The target is the RNA-binding protein KhpA from an Armatimonadota bacterium, possibly just one domain of it: MGYGEFVEYCVKGLVANPEAVDIEVIEEGDAYVVRIKTDPEDVGKVIGKNGRLITAIRSIVSAAAEKKGEKAFVKVLTDSDE

The starting antibody Fv, numbered sequentially along each chain: VH: EVQLVESGGGLVQPGGSLRLSCAASEFIFSKYIMSWVRQAPGKGLEWVSVIYIGGETNYADSVKGRFTISRDNSKNTLYLQMNSLRAEDTGVYYCARVTATIRMYWGQGTLVTVSS VL: DIQMTQSPSSLSASVGDRVTITCQASQDIYIYLNWYQQKPGKAPKLLIFDATSLETGVPSRFSASGSGTDFTFTISSLQPEDIATYYCHQYFQLPWTFGQGTRLEIK

Folding the sequences together gives this model.
């Protein structure tokens, strides 16, 4: 299961509008970046109380990447980041 | 050019209340995460609170239960209601527009002084 | 909470000098760290995001490196307008925390 598929599964379970979820995995330098786009009103739901949800997603993606000898990071986009 | 203008600072006694405002212009306010960060005189920066586009909020422990962040997208304005003020709340309060990777773009700040 | 410790707390350097500031996190924050410049009497300004990326419009004499717990910020050739206090800022987890700042003065 790839980083994008894992993150998509998690995010769709957290948001009010799963049909608006768009996950893109891009390469930046020597790392993969998982870009999360959601309904703007769902951004806080992905972040979670005290930031706990996004921190958990980031930690799992980073651990999975290290096991493969890779680097991977997770970014939550807003409209200004397109 | 993006503009954030804070107001509502002033002198208040301990236990008092103030409401800060941050007027936003030159960007679509409703599409951004907004935050307050403060700086005590001669000291470093301390994150205070954040409000997400959907209205969810988070607070630093030092202000939780006393401060309330809110936004009015129809007025392009961010608010910070500060109750039960203490001397340690003294400082410059910055409004910030927040993007991906929590890149903050700051206003010029408004001074809050809590003193007898 | 994640504590961010900057070194040094202050320094003086001459125009043209190479300046290095370090920032250490109390736990692994991967690359989720930004650097800000605050000139006297002004609001902070973003210089570096995601540990190493230069913000648009920031002069190339500014750079940064590091990941994990140890981060370095460098001015390759100090200019008079670089008088400021510099802050690192972690956004890996809430509460977001800043280093205590490094005050840079020109001799």
């Amino acid at each position: 299961m790839g980083y994008g598929e894992f993150v998509e599964y998690c995010v769709k379970g957290l948001v009010a509008n799963p049909e608006a979820v768009d996950i893109e995995v891009i390469e930046e330098g020597d790392a993969y970046v998982v870009r999360i786009k959601t309904d703007p009103e769902d951004v806080g739901k992905v972040i979670g109380k005290n930031g706990r949800l996004i921190t958990a997603i980031r930690s799992i993606v980073s651990a999975a990447a290290e096991k493969k000898g890779e680097k991977a990071f997770v970014k939550v986009l807003t409209d200004s980041d397109e | 050019e993006v503009q954030l203008v804070e107001s509502g600072g002033g002198l208040v006694q301990p236990g008092g209340s103030l409401r800060l405002s941050c007027a936003a212009s030159e960007f679509i306010f409703s599409k951004y995460i907004m935050s307050w960060v403060r700086q005590a005189p001669g000291k470093g920066l301390e994150w205070v609170s954040v409000i997400y586009i959907g209205g969810e909020t988070n607070y630093a422990d030092s202000v939780k239960g006393r401060f309330t962040i809110s936004r009015d997208n129809s007025k392009n304005t961010l608010y910070l209601q500060m109750n039960s003020l203490r001397a340690e709340d003294t400082g410059v309060y910055y409004c910030a527009r927040v993007t991906a990777t929590i890149r903050m773009y700051w206003g010029q700040g408004t001074l809050v002084t809590v003193s007898s | 909470d994640i504590q961010m410790t900057q070194s040094p707390s202050s320094l003086s350097a001459s125009v043209g000098d190479r300046v290095t500031i370090t920032c250490q996190a109390s736990q692994d924050i991967y690359i989720y760290l930004n650097w800000y410049q605050q000139k006297p009497g002004k609001a902070p300004k973003l210089l570096i995001f995601d540990a190493t990326s230069l913000e648009t419009g920031v002069p190339s004499r500014f750079s940064a490196s590091g990941s994990g717990t140890d981060f370095t910020f460098t001015i390759s050739s100090l200019q008079p307008e670089d008088i400021a206090t510099y802050y690192c800022h972690q956004y890996f987890q809430l509460p977001w925390t800043f280093g205590q700042g490094t005050r840079l003065e020109i001799k």

All structures and outcomes here come from predictions of the interface, and none has been checked by experiment.

## Round 1: heavy-chain I53T and E56N, light-chain L94F

Together, heavy-chain I53T and E56N and light-chain L94F are predicted to destabilize the complex, so the starting design remains the reference, the best so far. Heavy-chain Ile53 lies against target Pro40 and Glu41; threonine hydrogen-bonds to the Pro40 backbone but gives up Glu41. Heavy-chain Asn56 loses the glutamate's salt bridge to target Lys45, while light-chain Phe94 meets the same residues as leucine. The lost contacts may outweigh the new bond, but no single edit can be blamed.

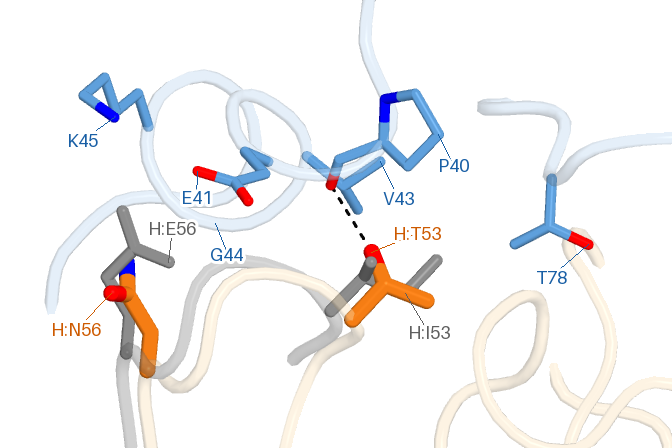
Heavy-chain I53T and E56N, with old side chains in gray, new ones in orange, and target residues including Pro40, Glu41 and Lys45 in blue. Throughout, dashed lines are the polar contacts of just the one model drawn; the text counts only contacts that most of the models share.

## Round 2: heavy-chain K31R, I53A and E56V

With heavy-chain K31R, I53A and E56V, the modelled interaction gets weaker, and the edits are dropped. The variant cannot be placed reliably on the target, so its contacts are unknown. Heavy-chain Lys31 only grazes target Thr78 in the reference. The likelier costs are alanine removing most of the side chain that meets target Pro40 and Glu41, and valine removing the charge that pairs with target Lys45.

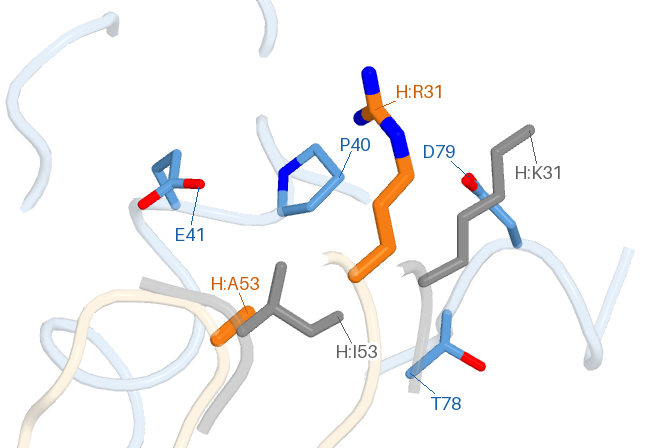
Heavy-chain K31R and I53A beside target Pro40, Glu41, Thr78 and Asp79.

## Round 3: heavy-chain I53F

Heavy-chain I53F alone is predicted to be strongly deleterious, and the reference stands. No dependable binding arrangement emerges. A reasonable inference is that the space beside target Pro40 and Glu41 accommodates isoleucine but not a larger, rigid aromatic ring, even though both are hydrophobic.

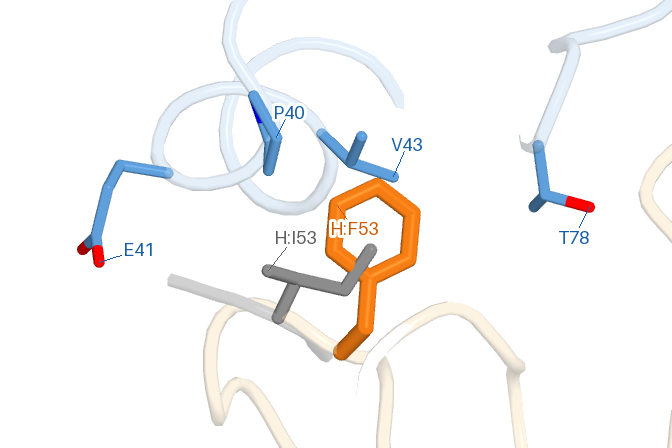
Heavy-chain I53F with target Pro40, Glu41, Val43 and Thr78.

## Round 4: heavy-chain T101S

Heavy-chain T101S is predicted to stabilize the complex greatly and enters the reference. Threonine at this CDR-H3 position rests against target Lys75, whereas serine only brushes it, so the contacts do not explain the gain. Serine keeps the hydroxyl and sheds a methyl group, which might relieve crowding or let the loop settle more comfortably beside the target strand.

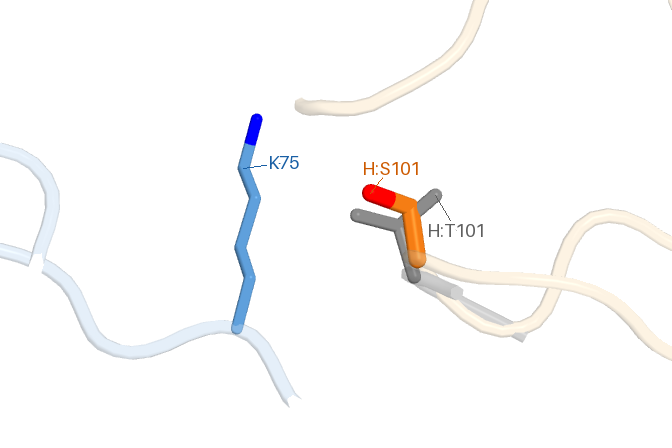
Heavy-chain T101S next to target Lys75.

## Round 5: heavy-chain I33W

Heavy-chain I33W is predicted to be damaging and is not kept. Isoleucine hardly reaches target Val43 and Thr78, while tryptophan presses against both, plus Ile47 and Val76. Some neighbors gain contacts too, but heavy-chain Glu56 loses its salt bridge to target Lys45, and heavy-chain Tyr52 and Ala100 lose packing against target Gly44 and Asp81, respectively. The bulky indole may fill its own site at the expense of the surrounding fit.

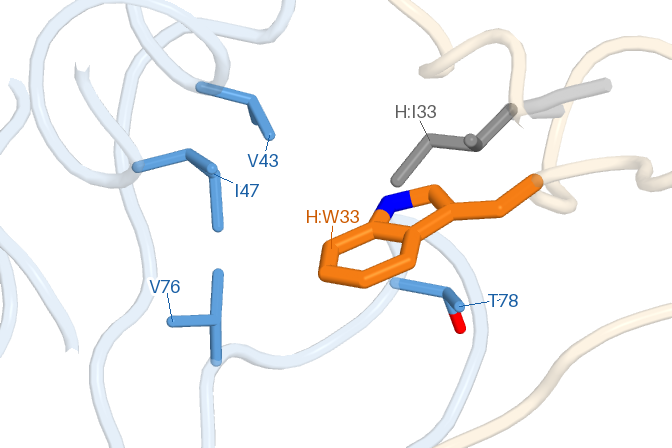
Heavy-chain I33W among target Val43, Ile47, Val76 and Thr78.

## Round 6: heavy-chain E56D and S101T, light-chain I31R

Combining heavy-chain E56D and S101T with light-chain I31R makes the modelled interaction much weaker, so the reference is unchanged. S101T undoes the large gain of round 4, making it a natural suspect. Heavy-chain Asp56 also falls short of a salt bridge with target Lys45, and the one between heavy-chain Arg103 and target Asp81 disappears. Light-chain Arg31 keeps contact with target Phe73 and pairs with target Asp30, but brings its positive charge near target Lys71, which could offset that attraction.

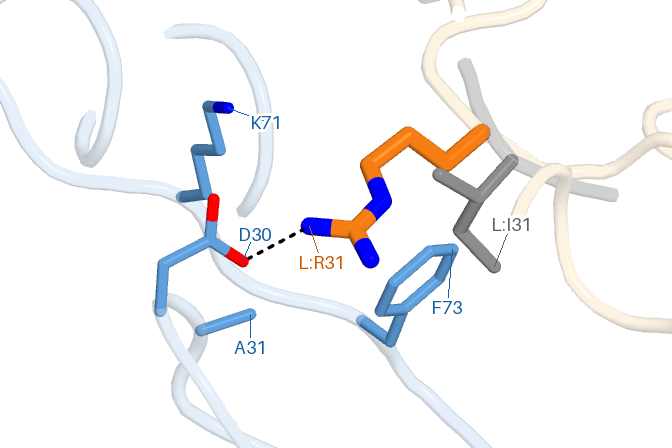
Light-chain I31R with target Asp30, Lys71 and Phe73.

## Round 7: heavy-chain I33F and E56D, light-chain Q93F

Heavy-chain I33F and E56D with light-chain Q93F are predicted to be beneficial, and all three join the reference. Heavy-chain Phe33 settles against target Val43 and Thr78, closing the gap isoleucine leaves with less bulk than tryptophan. Heavy-chain Asp56 trades the salt bridge for a hydrogen bond to the backbone of target Gly44, and light-chain Phe93 lies against target Thr55, as glutamine does.

Nearby, the backbone of heavy-chain Lys31 gains hydrogen bonds to target Thr78, Asp79 and Ser80, although some contacts with target Gly44, Asn50 and Gly51 are lost. Better seating of CDR-H1 is a plausible explanation, but the credit belongs to the combination.

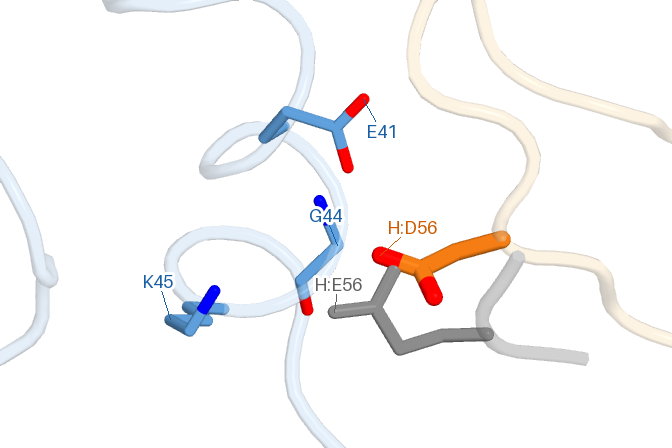
Heavy-chain E56D near target Glu41, Gly44 and Lys45.

## Round 8: light-chain I31L

Light-chain I31L is predicted to be advantageous and is carried forward. Leucine keeps isoleucine's contact with target Phe73 and also reaches target Lys71. Light-chain Asp50 now packs against target Phe73 as well, and heavy-chain Ala100 against target Lys75. Since the two side chains are isomers, the benefit probably comes from shape: branching farther from the backbone seems to suit this face of the strand.

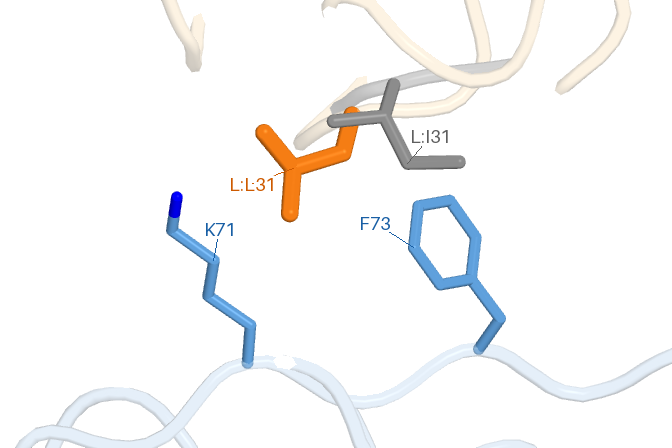
Light-chain I31L alongside target Lys71 and Phe73.

## Round 9: heavy-chain I53V

Heavy-chain I53V is predicted to be neutral, and the reference keeps isoleucine. By now that residue touches target Pro40, Val43 and Thr78, while valine retains only Pro40. The extra reach appears dispensable, so modest trimming seems easier to accept here than the aromatic ring of round 3.

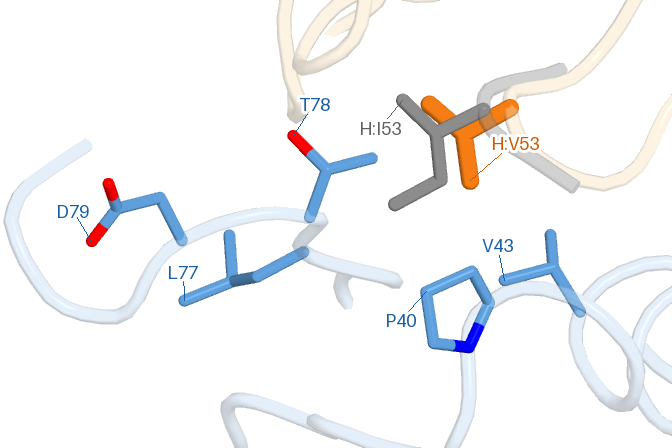
Heavy-chain I53V with target Pro40, Val43 and Thr78.

## Round 10: heavy-chain A100D

Heavy-chain A100D leaves the modelled interaction about as strong as before and is not adopted. Aspartate still meets target Lys75, but it lacks alanine's backbone hydrogen bond to target Asp81 and sits near the like charge of target Glu82. With both positive and negative neighbors, attraction and repulsion may roughly cancel.

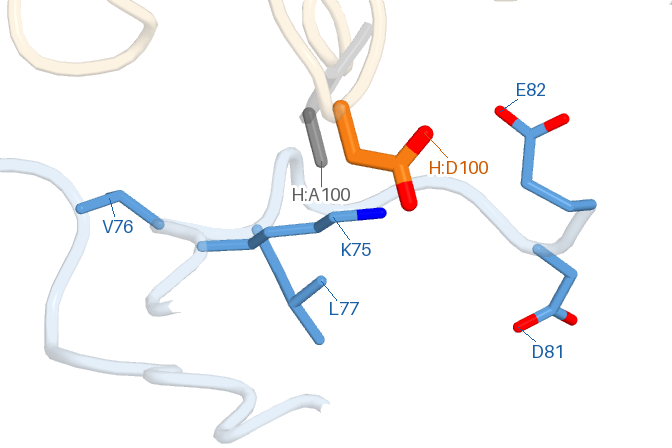
Heavy-chain A100D near target Lys75, Asp81 and Glu82.

## Round 11: heavy-chain Y32W

Heavy-chain Y32W is predicted to be tolerated, without enough benefit to change the reference. Both rings lean on target Ser80, and tryptophan adds a hydrogen bond to it. Such a bond may be worth little on a loop where water could serve as an equally good partner.

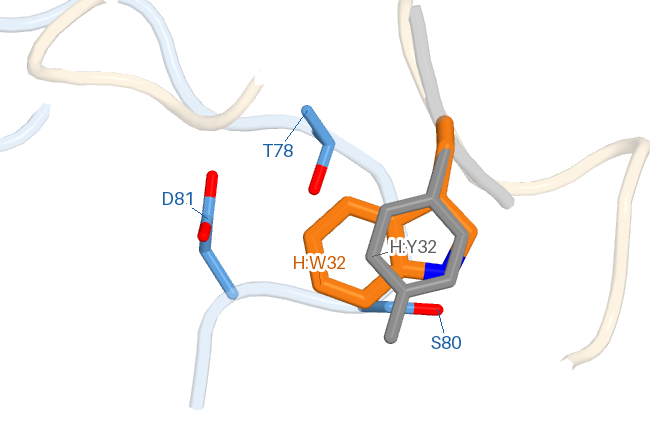
Heavy-chain Y32W beside target Thr78, Ser80 and Asp81.

## Round 12: light-chain Y30L, L31I and F93T

The light-chain edits Y30L, L31I and F93T are predicted to destabilize the complex severely and are discarded. Light-chain Leu30 holds target Ser62 but loses tyrosine's contact with Glu66. L31I reverses round 8 and gives up target Lys71. Light-chain Thr93 gains a hydrogen bond to target Thr55, while heavy-chain Asp56 loses its bond to target Gly44. Thinner packing by CDR-L1 probably contributes, though the individual effects are not separated.

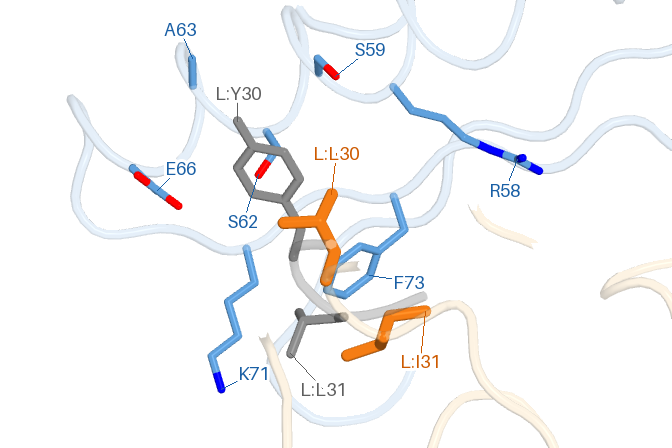
Light-chain Y30L and L31I with target Ser62, Glu66, Lys71 and Phe73.

## Round 13: light-chain Y30W

For light-chain Y30W the predicted effect is neutral, so tyrosine stays. Tryptophan preserves the contacts with target Ser62 and Glu66 and adds Ala63, and light-chain Asp28 is no longer close to the like-charged target Glu66. These apparent gains bring no clear benefit, perhaps because tyrosine already covers the useful part of this helix.

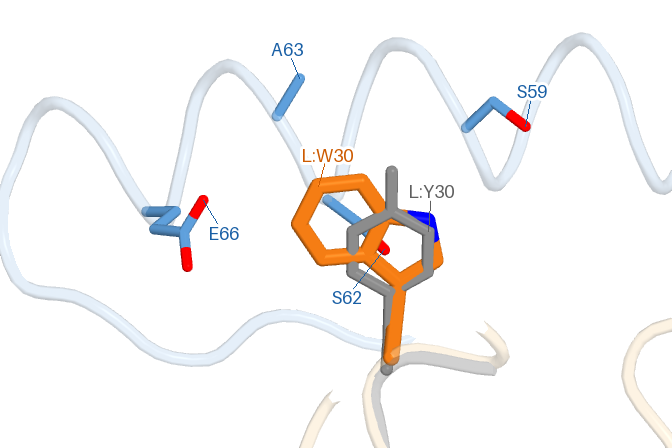
Light-chain Y30W along target Ser59, Ser62, Ala63 and Glu66.

## Round 14: heavy-chain Y52I and G54M, light-chain D50Y

Heavy-chain Y52I and G54M plus light-chain D50Y are predicted to be highly damaging, and none is retained. The modelled placement is too uncertain to read, so only the reference offers clues. Y52I removes a ring lying against target Val43 and Ile47, G54M adds bulk where glycine skims target Pro40 and Glu41, and D50Y removes the charge that pairs with target Lys75. Any of these could matter.

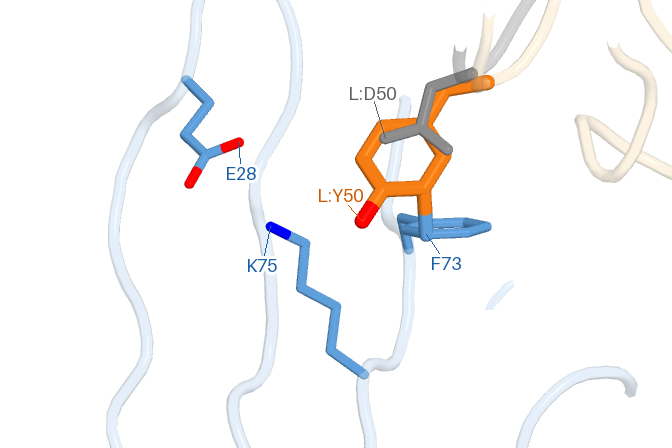
Light-chain D50Y with target Glu28, Phe73 and Lys75.

## Round 15: heavy-chain A100L

Heavy-chain A100L is predicted to be tolerated but no better, leaving alanine in the reference. Leucine keeps target Lys75 and reaches Leu77, yet the backbone hydrogen bond to target Asp81 goes, as does the one between heavy-chain Lys31 and target Asp79. Added hydrophobic contact may simply balance the lost polar bonds.

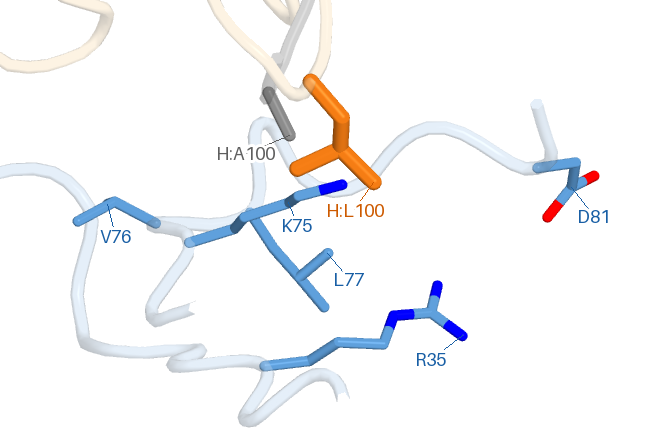
Heavy-chain A100L beside target Lys75, Leu77 and Asp81.

## Round 16: light-chain Y30Q

After light-chain Y30Q, the modelled interaction gets weaker, and the reference holds. Glutamine hydrogen-bonds to target Ser62 but loses Glu66. Packing also lapses between light-chain Phe92 and target Ser59, and between heavy-chain Ala100 and target Lys75. Taken with the tryptophan and leucine variants, this suggests that a broad ring spanning target Ser62 and Glu66 is worth more than an extra hydrogen bond.

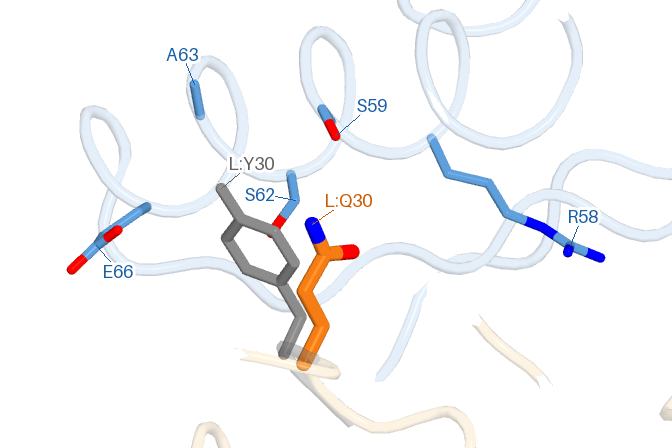
Light-chain Y30Q with target Ser59, Ser62 and Glu66.

## Round 17: heavy-chain Y52M, D56P and A100N

Heavy-chain Y52M, D56P and A100N are together predicted to be strongly deleterious and are left behind. Methionine keeps target Ile47 but loses Val43, proline cannot reproduce the hydrogen bond to target Gly44, and asparagine scarcely meets target Lys75 and loses the bond to Asp81. A new hydrogen bond from heavy-chain Asn58 to target Asn50 apparently cannot compensate. Because other edits at heavy-chain position 100 are tolerated, the CDR-H2 pair seems the likelier cause.

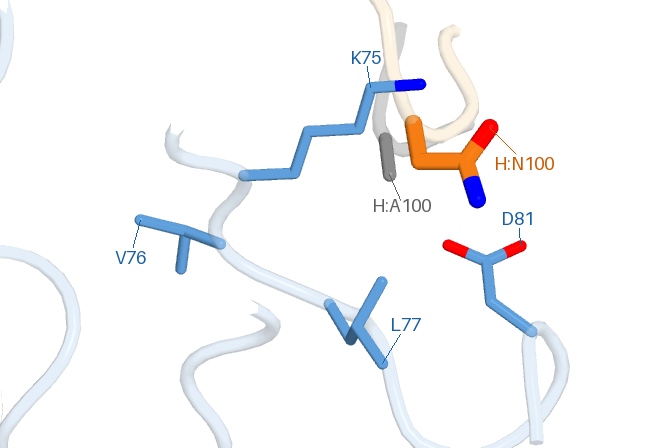
Heavy-chain A100N near target Lys75, Val76, Leu77 and Asp81.

## Round 18: light-chain L31F

Light-chain L31F is predicted to be neutral, and leucine remains. Phenylalanine covers the same target residues, Lys71 and Phe73, while light-chain Thr52 gains a hydrogen bond to that lysine. Leucine may already supply all the hydrophobic surface this patch can use.

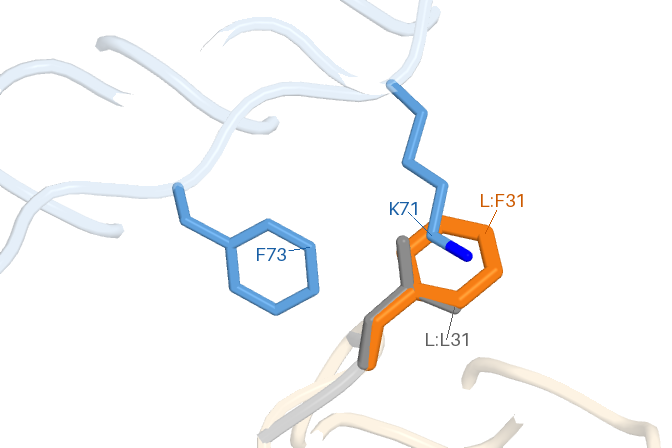
Light-chain L31F next to target Lys71 and Phe73.

## The final design and what the predictions favor

The best design overall is the reference set in round 8: VH: EVQLVESGGGLVQPGGSLRLSCAASEFIFSKYFMSWVRQAPGKGLEWVSVIYIGGDTNYADSVKGRFTISRDNSKNTLYLQMNSLRAEDTGVYYCARVTASIRMYWGQGTLVTVSS VL: DIQMTQSPSSLSASVGDRVTITCQASQDIYLYLNWYQQKPGKAPKLLIFDATSLETGVPSRFSASGSGTDFTFTISSLQPEDIATYYCHQYFFLPWTFGQGTRLEIK

It carries heavy-chain I33F, E56D and T101S with light-chain I31L and Q93F. Its interface is modelled with confidence, and its predicted interaction is much stronger than that of the starting design.

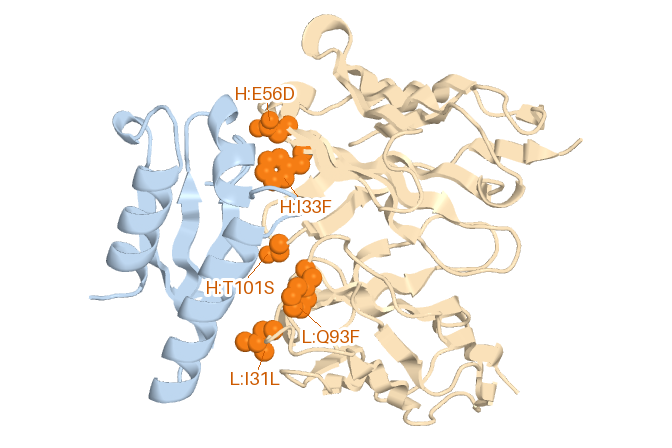
The whole final complex, with the target in pale blue, the binder in pale orange and side chains that differ from the start as orange spheres.

Along the target strand from Lys71 to Lys75, the predictions favor serine over threonine at heavy-chain 101, and leucine or phenylalanine over isoleucine at light-chain 31. These preferences are the best supported, since single edits isolate them. In the final model, heavy-chain Ser101 hydrogen-bonds to target Lys75, which also pairs with the acidic light-chain Asp50. Light-chain Tyr32, never varied, touches target Arg58 and Phe73 and bonds to the Val74 backbone.

On the helix bearing target Ser62 and Glu66, they favor tyrosine or tryptophan at light-chain 30. Light-chain Phe92 and Phe93 cover target Thr55, although neither is tested alone.

Around target Pro40, Val43, Ile47 and Thr78, the favored set is heavy-chain Phe33, Tyr52 and a compact isoleucine or valine at 53. Heavy-chain Asp56 bonds to the target Gly44 backbone, and the heavy-chain Lys31 backbone holds the target loop from Thr78 to Ser80. Support for heavy-chain Phe33, Tyr52 and Asp56 comes only from combined edits. Heavy-chain 32 and 100 allow some variation without predicted gain.

The predictions argue against oversized rings in the heavy chain, namely tryptophan at 33 and phenylalanine at 53, and against giving up the ring at light-chain 30. They favor side chains that fit without disturbing their neighbors, and an added contact or hydrogen bond is often not enough to strengthen the modelled interaction.